We started from a 73-residue minibinder placed against CheX, a chemotaxis protein from a Planctomycetales bacterium.

The target sequence: MPQSAIDQPTVDSAATPRIAVEHVTQMAGDLFTAMLRMPFQPEPRVGECLDCPDIQATVRVTGQWNAEIHVIASNELARRIGYAMFGTEPEDLSDEEICDAMGEVANVIGGNAKGVVDSDSNLSLPEVGEPNLHWPEHALVATYLCDDCPLTVVTIES

The starting binder: GIVLFRRRFFRQGSKETIEEIIEYLRDDKGYEVDYELDDYFLDVEAYVPEEEIEEFKLFFYDLGELSRALRRR

Modelled complex:
Amino acid sequence: MPQSAIDQPTVDSAATPRIAVEHVTQMAGDLFTAMLRMPFQPEPRVGECLDCPDIQATVRVTGQWNAEIHVIASNELARRIGYAMFGTEPEDLSDEEICDAMGEVANVIGGNAKGVVDSDSNLSLPEVGEPNLHWPEHALVATYLCDDCPLTVVTIES
Amino acid sequence: GIVLFRRRFFRQGSKETIEEIIEYLRDDKGYEVDYELDDYFLDVEAYVPEEEIEEFKLFFYDLGELSRALRRR
């Protein structure tokens, strides 16, 4: 009985995602509640970046698993993180301290993500600068409220 | 020149792992380095040549991998 039905073999992409939003929630939640002792609401808005981003910290993982992780915040949140880390009052933080604080957040999240995947990979130094809100459609974008300020974490697996 | 480097990092690893890395930095790399440690933070103070600052920071960004590498020596 000949039937000409070609169906749906879906062509696999190069990689199945290894990081789910639940992993990001756990990693960011642990960092903010346990290490920084800042309030953290675990229910993310998925797919949407915060409205008024001011600063972005990026780490890259290369090796058996390849990824970029971006942590994006307002100046207000970045200064609160810096205060939690360094004890310098938010209004007295230097630009270097703010960049260091954001870089440390990205480094911890990147290191934890590498651990979740359990791969032989290397983590870059963090790069901190102006937000760059351009990522591919498959990027995992999650936005949380941290001490009433939004934080966006973007995970891009290659 | 040599500058005083002082910075707080998030603690990653056990006290024993961190002490192993500090000992490596003192004995094998020759840095004059001190630290304070609590449950969540590692505070580092060291005298480091300016041109080596970025390499020195790298020792603290993936403490687990450095500890495993030292054990393979």

Nothing here was measured at the bench: a model predicted every structure and every effect on binding.

On the binder's first strand, F10 nestled among the target's L31, M35, L36, M85, E104 and V108. Beside it, R7 paired with the target's acidic D100 and E104, and R8 reached its M85 and F86. In the binder's loops, Q12 hydrogen-bonded to the target's N107, and Y40 lay against its A34 and M35. The binder's second helix rested on the target's L125 and P126, and just past that helix, D62 formed a salt bridge with the target's K114.

Each variant carried substitutions in the best binder so far, which I'll call the parent.

## Variant 1: R8T+D62E

According to the prediction, R8T+D62E made the binder worse at holding the target. In the parent, R8 hydrogen-bonded to the backbone of the target's M85, and D62 paired with its K114. Threonine is much shorter than arginine, and glutamate longer than aspartate, so either could have upset the fit. The variant could not be placed reliably, and we kept the parent.

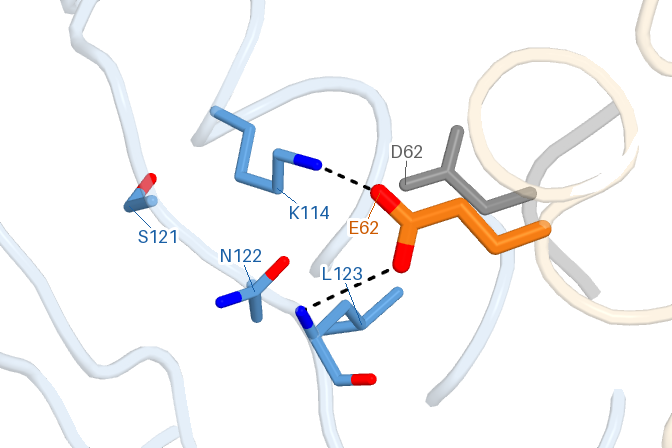
D62E near the target's K114, S121, N122 and L123, with the old side chain gray, the new one orange and target residues blue. Only one of the repeated predictions is pictured each time, with dashes for its possible hydrogen bonds; the text counts only contacts that most of the models share.

## Variant 2: R8Y+Y61S

Next came R8Y+Y61S, and the predicted outcome for binding was a decline. The binder's Y61, on the second helix, had covered the target's L125 and P126, a surface serine is probably too small to cover. But R8 had also become an uncharged ring, and with the pose uncertain, neither substitution could be singled out.

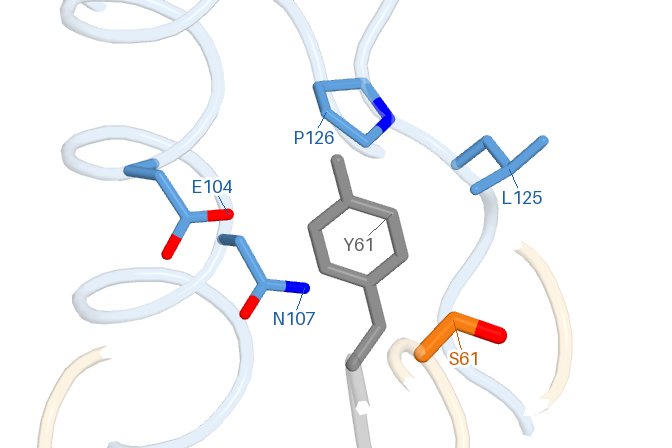
Y61S, laid onto the parent's pose, with the target's E104, N107, L125 and P126.

## Variant 3: L70I

What L70I did, basically, was leave predicted binding about where it was. Neither leucine nor isoleucine at this spot on the binder's third helix kept any lasting contact with the target. The parent stayed.

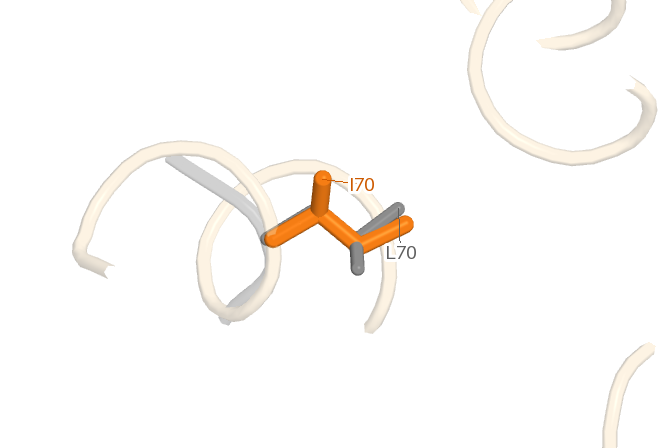
L70I, with the old binder laid onto the new pose and no target residue near enough to draw.

## Variant 4: Q12Y+E54D

With Q12Y+E54D, the modelled binder held the target less firmly. Its Q12 had hydrogen-bonded to the target's N107, while E54, on the second helix, had no regular partner. A bulky ring replacing that loop amide is the natural suspect, though aspartate also favors helices less than glutamate does. No dependable pose emerged to settle it.

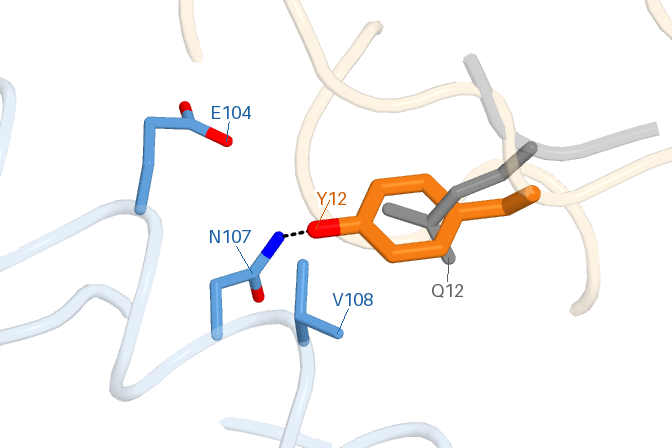
Q12Y beside the target's E104, N107 and V108.

## Variant 5: F10L

Per the model, F10L boosted affinity for the target. Leucine kept the backbone hydrogen bond to the target's E104 and still touched its M35, M85 and V108, although L31 and L36 dropped out of this pose. Meanwhile the binder's F9 came against the target's E104, and its Q12 against V108. My reading is that the smaller hydrophobic side chain let the strand settle more snugly. This became the parent.

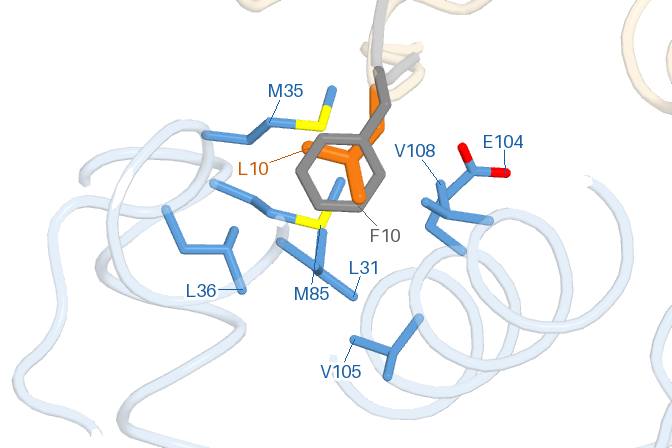
F10L among the target's L31, M35, L36, M85, E104, V105 and V108.

## Variant 6: F9R

Introducing F9R sharply decreased predicted affinity. The binder's F9 had lain against the target's E104, so you might expect arginine to find a salt bridge there. Instead, the model could no longer position the binder with confidence. Perhaps the ring was needed as a nonpolar surface, or to support the binder's own fold.

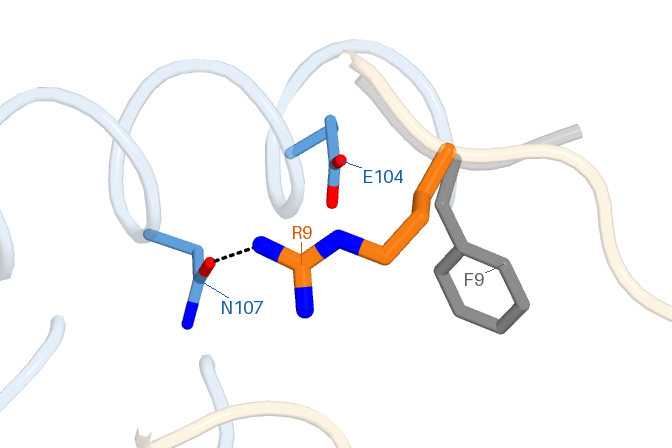
F9R next to the target's E104 and N107.

## Variant 7: F9R+E54D

According to the prediction, F9R+E54D left the binder far worse at holding the target, again without a trustworthy pose. F9R alone had been enough for a large drop, so all we learned about E54D, at a binder position with no stable contact, was that it offered no rescue.

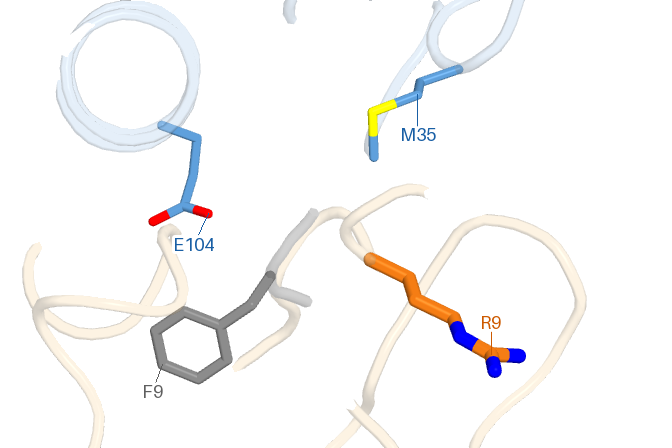
F9R, laid onto the parent's pose, with the target's M35 and E104.

## Variant 8: L58Q+E65S

We then came to L58Q+E65S, where the computed outcome was an improvement. On the second helix, glutamine touched the target's L125 as leucine had. On the third, E65 had been bridging to the target's K114 while sitting near its negatively charged D120. Serine hydrogen-bonded to K114 without that repulsion, and the binder's Y40 picked up the target's R37. Charge relief is a plausible explanation, but the substitutions were never separated. Both were carried forward.

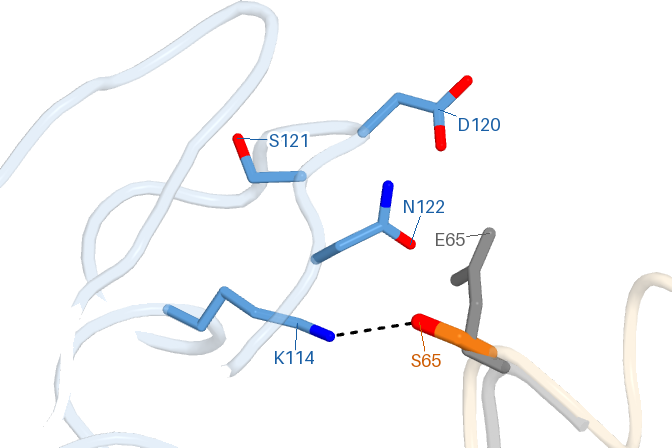
E65S with the target's K114, D120, S121 and N122.

## Variant 9: R7K+R72E

What R7K+R72E did was give predicted binding a large boost. On the first strand, lysine kept the salt bridge to the target's E104 but let go of D100. On the third helix, R72 had only grazed the target's D120, and glutamate made no persistent contact.

Elsewhere, the binder's Q58 left the target's L125 to hydrogen-bond with the backbone of L123, and its E54 moved against L125. The binder's R68 gained a hydrogen bond to the target's N122, while its S65 lost the one to K114. That rearrangement may explain the gain, though I can't assign it to either substitution. This was our new parent.

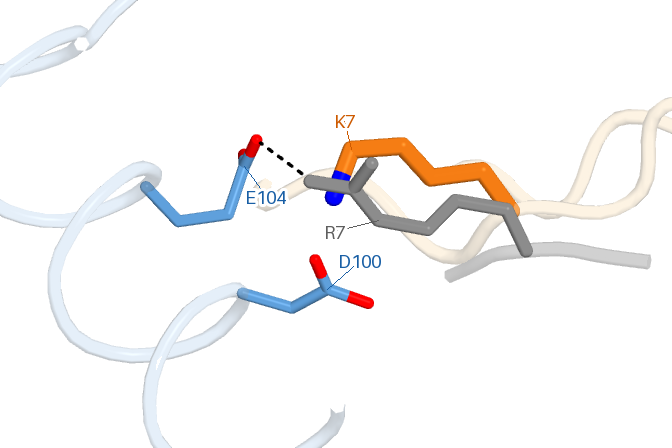
R7K facing the target's D100 and E104.

## Variant 10: Q12A+Y61K

With Q12A+Y61K, the modelled binder held the target much less firmly. Alanine lacks the amide that Q12 had offered the target's N107, and lysine lacks the flat ring that Y61 had laid across its N107, L125 and P126. Either loss could have mattered, and the binder's placement was too uncertain to say more.

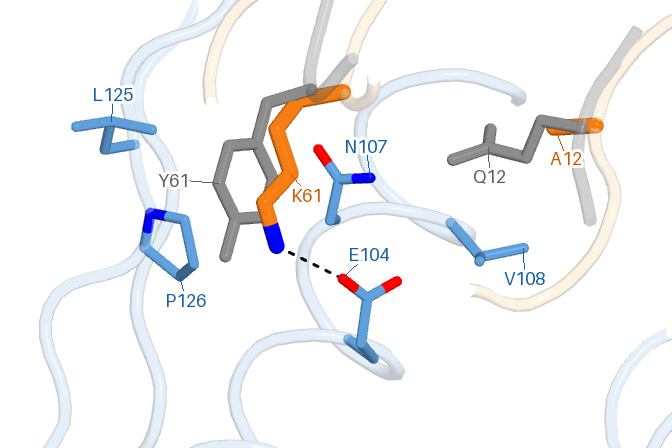
Y61K and Q12A with the target's E104, N107, V108, L125 and P126.

## Variant 11: E54I

Per the model, E54I did not appreciably alter affinity. The binder's glutamate had leaned on the target's L125, and isoleucine, though hydrophobic, only brushed it. That suggests a peripheral contact, and we kept the parent.

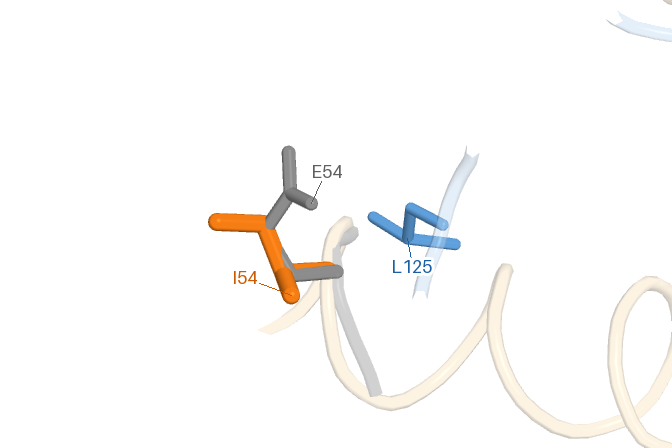
E54I beside the target's L125.

## Variant 12: E23R

Introducing E23R left predicted affinity essentially unchanged. This charge reversal lay on the binder's first helix, where neither side chain engaged the target. The binder's E54 slipped off the target's L125 at no evident cost, and the parent again stayed.

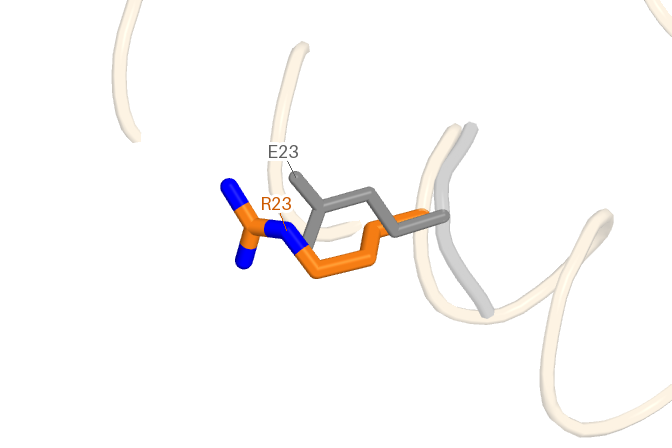
E23R, with no target residue close enough to show.

## Variant 13: R8K

According to the prediction, R8K made the binder worse at holding the target. Lysine preserved the hydrogen bond to the target's M85 backbone and the contact with F86, but no longer nestled against M85. New links from the binder's K7 to the target's D100, and from its Y61 to E104, did not compensate. Arginine's broad, flat tip presumably suited this surface better.

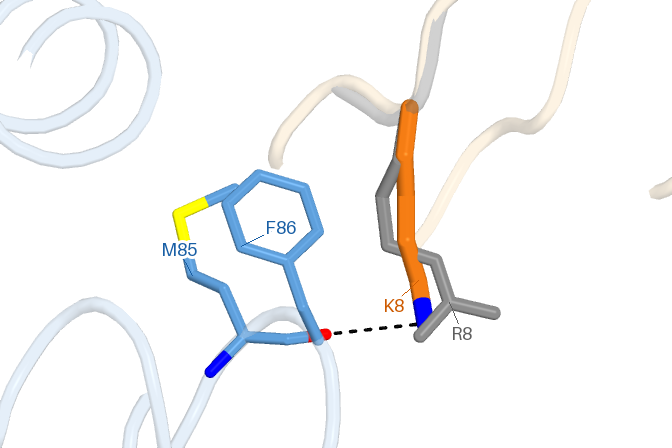
R8K against the target's M85 and F86.

## Variant 14: L10K+Y61W

For L10K+Y61W, the predicted outcome was a steep decline, with no credible pose. The binder's L10 had sat among the target's M35, L36, M85 and V108, an unwelcoming place for a charge. Tryptophan may also have been too large where Y61 met the target's L125 and P126, so the cause remained ambiguous.

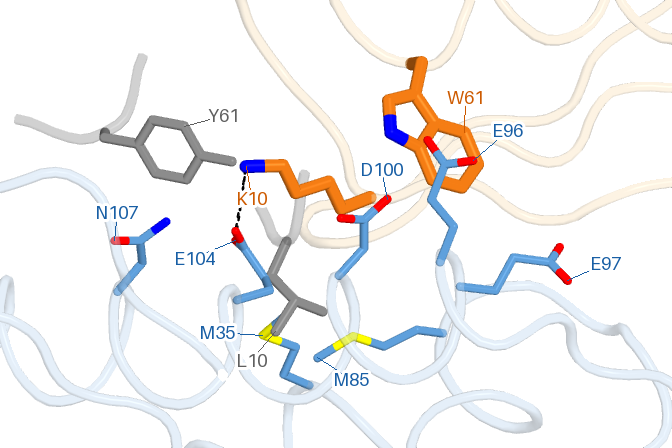
L10K and Y61W with the target's M35, M85, E96, E97, D100, E104 and N107.

## Variant 15: D62E

What D62E did on its own was greatly reduce predicted binding. Glutamate kept the hydrogen bond to the target's L123 backbone, but lost the salt bridge to K114 and the close fit against L123. The binder's Y61 traded its hydrogen bond to the target's N107 for one to E104, and its R68 lost N122. The binder's K7 regained the target's D100, to no avail. One extra methylene apparently pushed this region out of register.

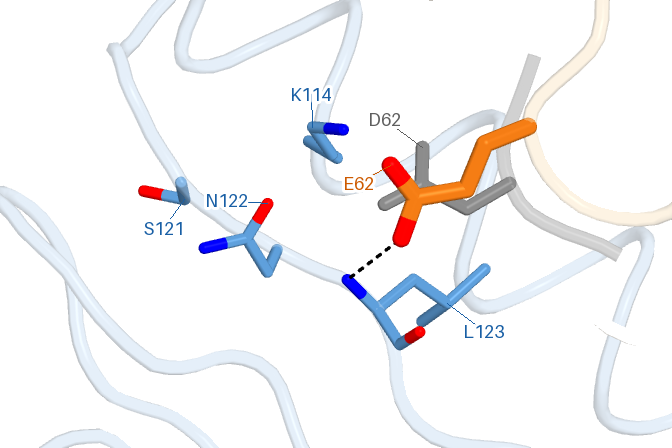
D62E with the target's K114, S121, N122 and L123.

## Variant 16: R8F

With R8F, the modelled binder held the target far less firmly and had no settled position. A ring might seem a good neighbor for the target's M85 and F86, but phenylalanine's side chain cannot donate a hydrogen bond to the M85 backbone. That loss probably contributed, although lysine had shown that the bond alone was not enough.

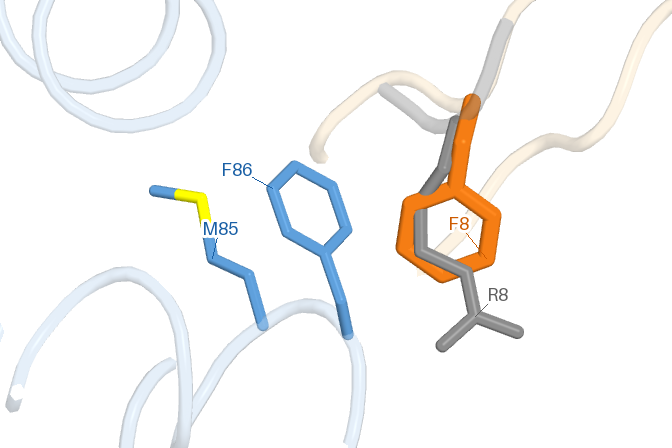
R8F next to the target's M85 and F86.

## What this target wants

The best design was variant 9, carrying R7K+F10L+L58Q+E65S+R72E. It was predicted to bind far better than the start, with a confidently modelled interface.

Its sequence: GIVLFRKRFLRQGSKETIEEIIEYLRDDKGYEVDYELDDYFLDVEAYVPEEEIEEFKQFFYDLGSLSRALRER

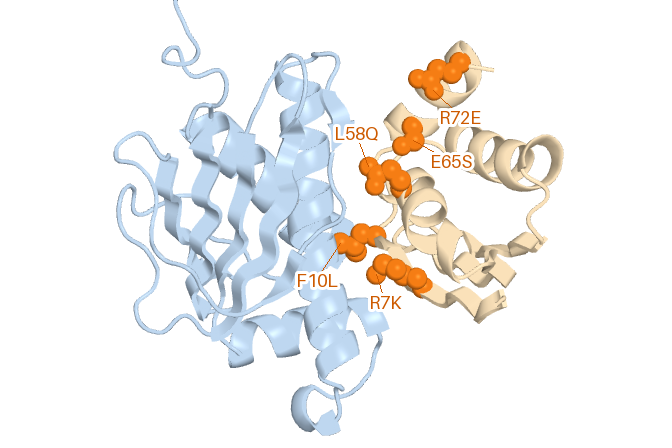
The whole final complex, with the target pale blue, the binder pale orange and side chains that differ from the start as orange spheres.

On the binder's first strand, the predictions favored leucine over phenylalanine at position 10, in the hydrophobic patch around the target's M35, M85 and V108. They favored keeping F9, and keeping R8 against the target's M85 and F86. A positive side chain at binder position 7 paired with the target's E104, while reaching D100 appeared dispensable.

Across the interface, they favored the short acid D62, bridging to the target's K114 and fitting against L123. The best design also used Q58 and R68 to hydrogen-bond with the target's L123 backbone and N122, and had neutral S65 where an acid had approached the target's D120. The binder's Q12 and Y61, both engaging the target's N107, looked worth retaining, although each was only ever replaced alongside another substitution.

The clearest things to avoid, by these predictions, were arginine at binder position 9, lysine or phenylalanine at 8, and glutamate at 62, with a charge at 10 also suspect. Even conservative swaps were costly at 8 and 62, whereas the single substitutions at 23, 54 and 70 made little difference.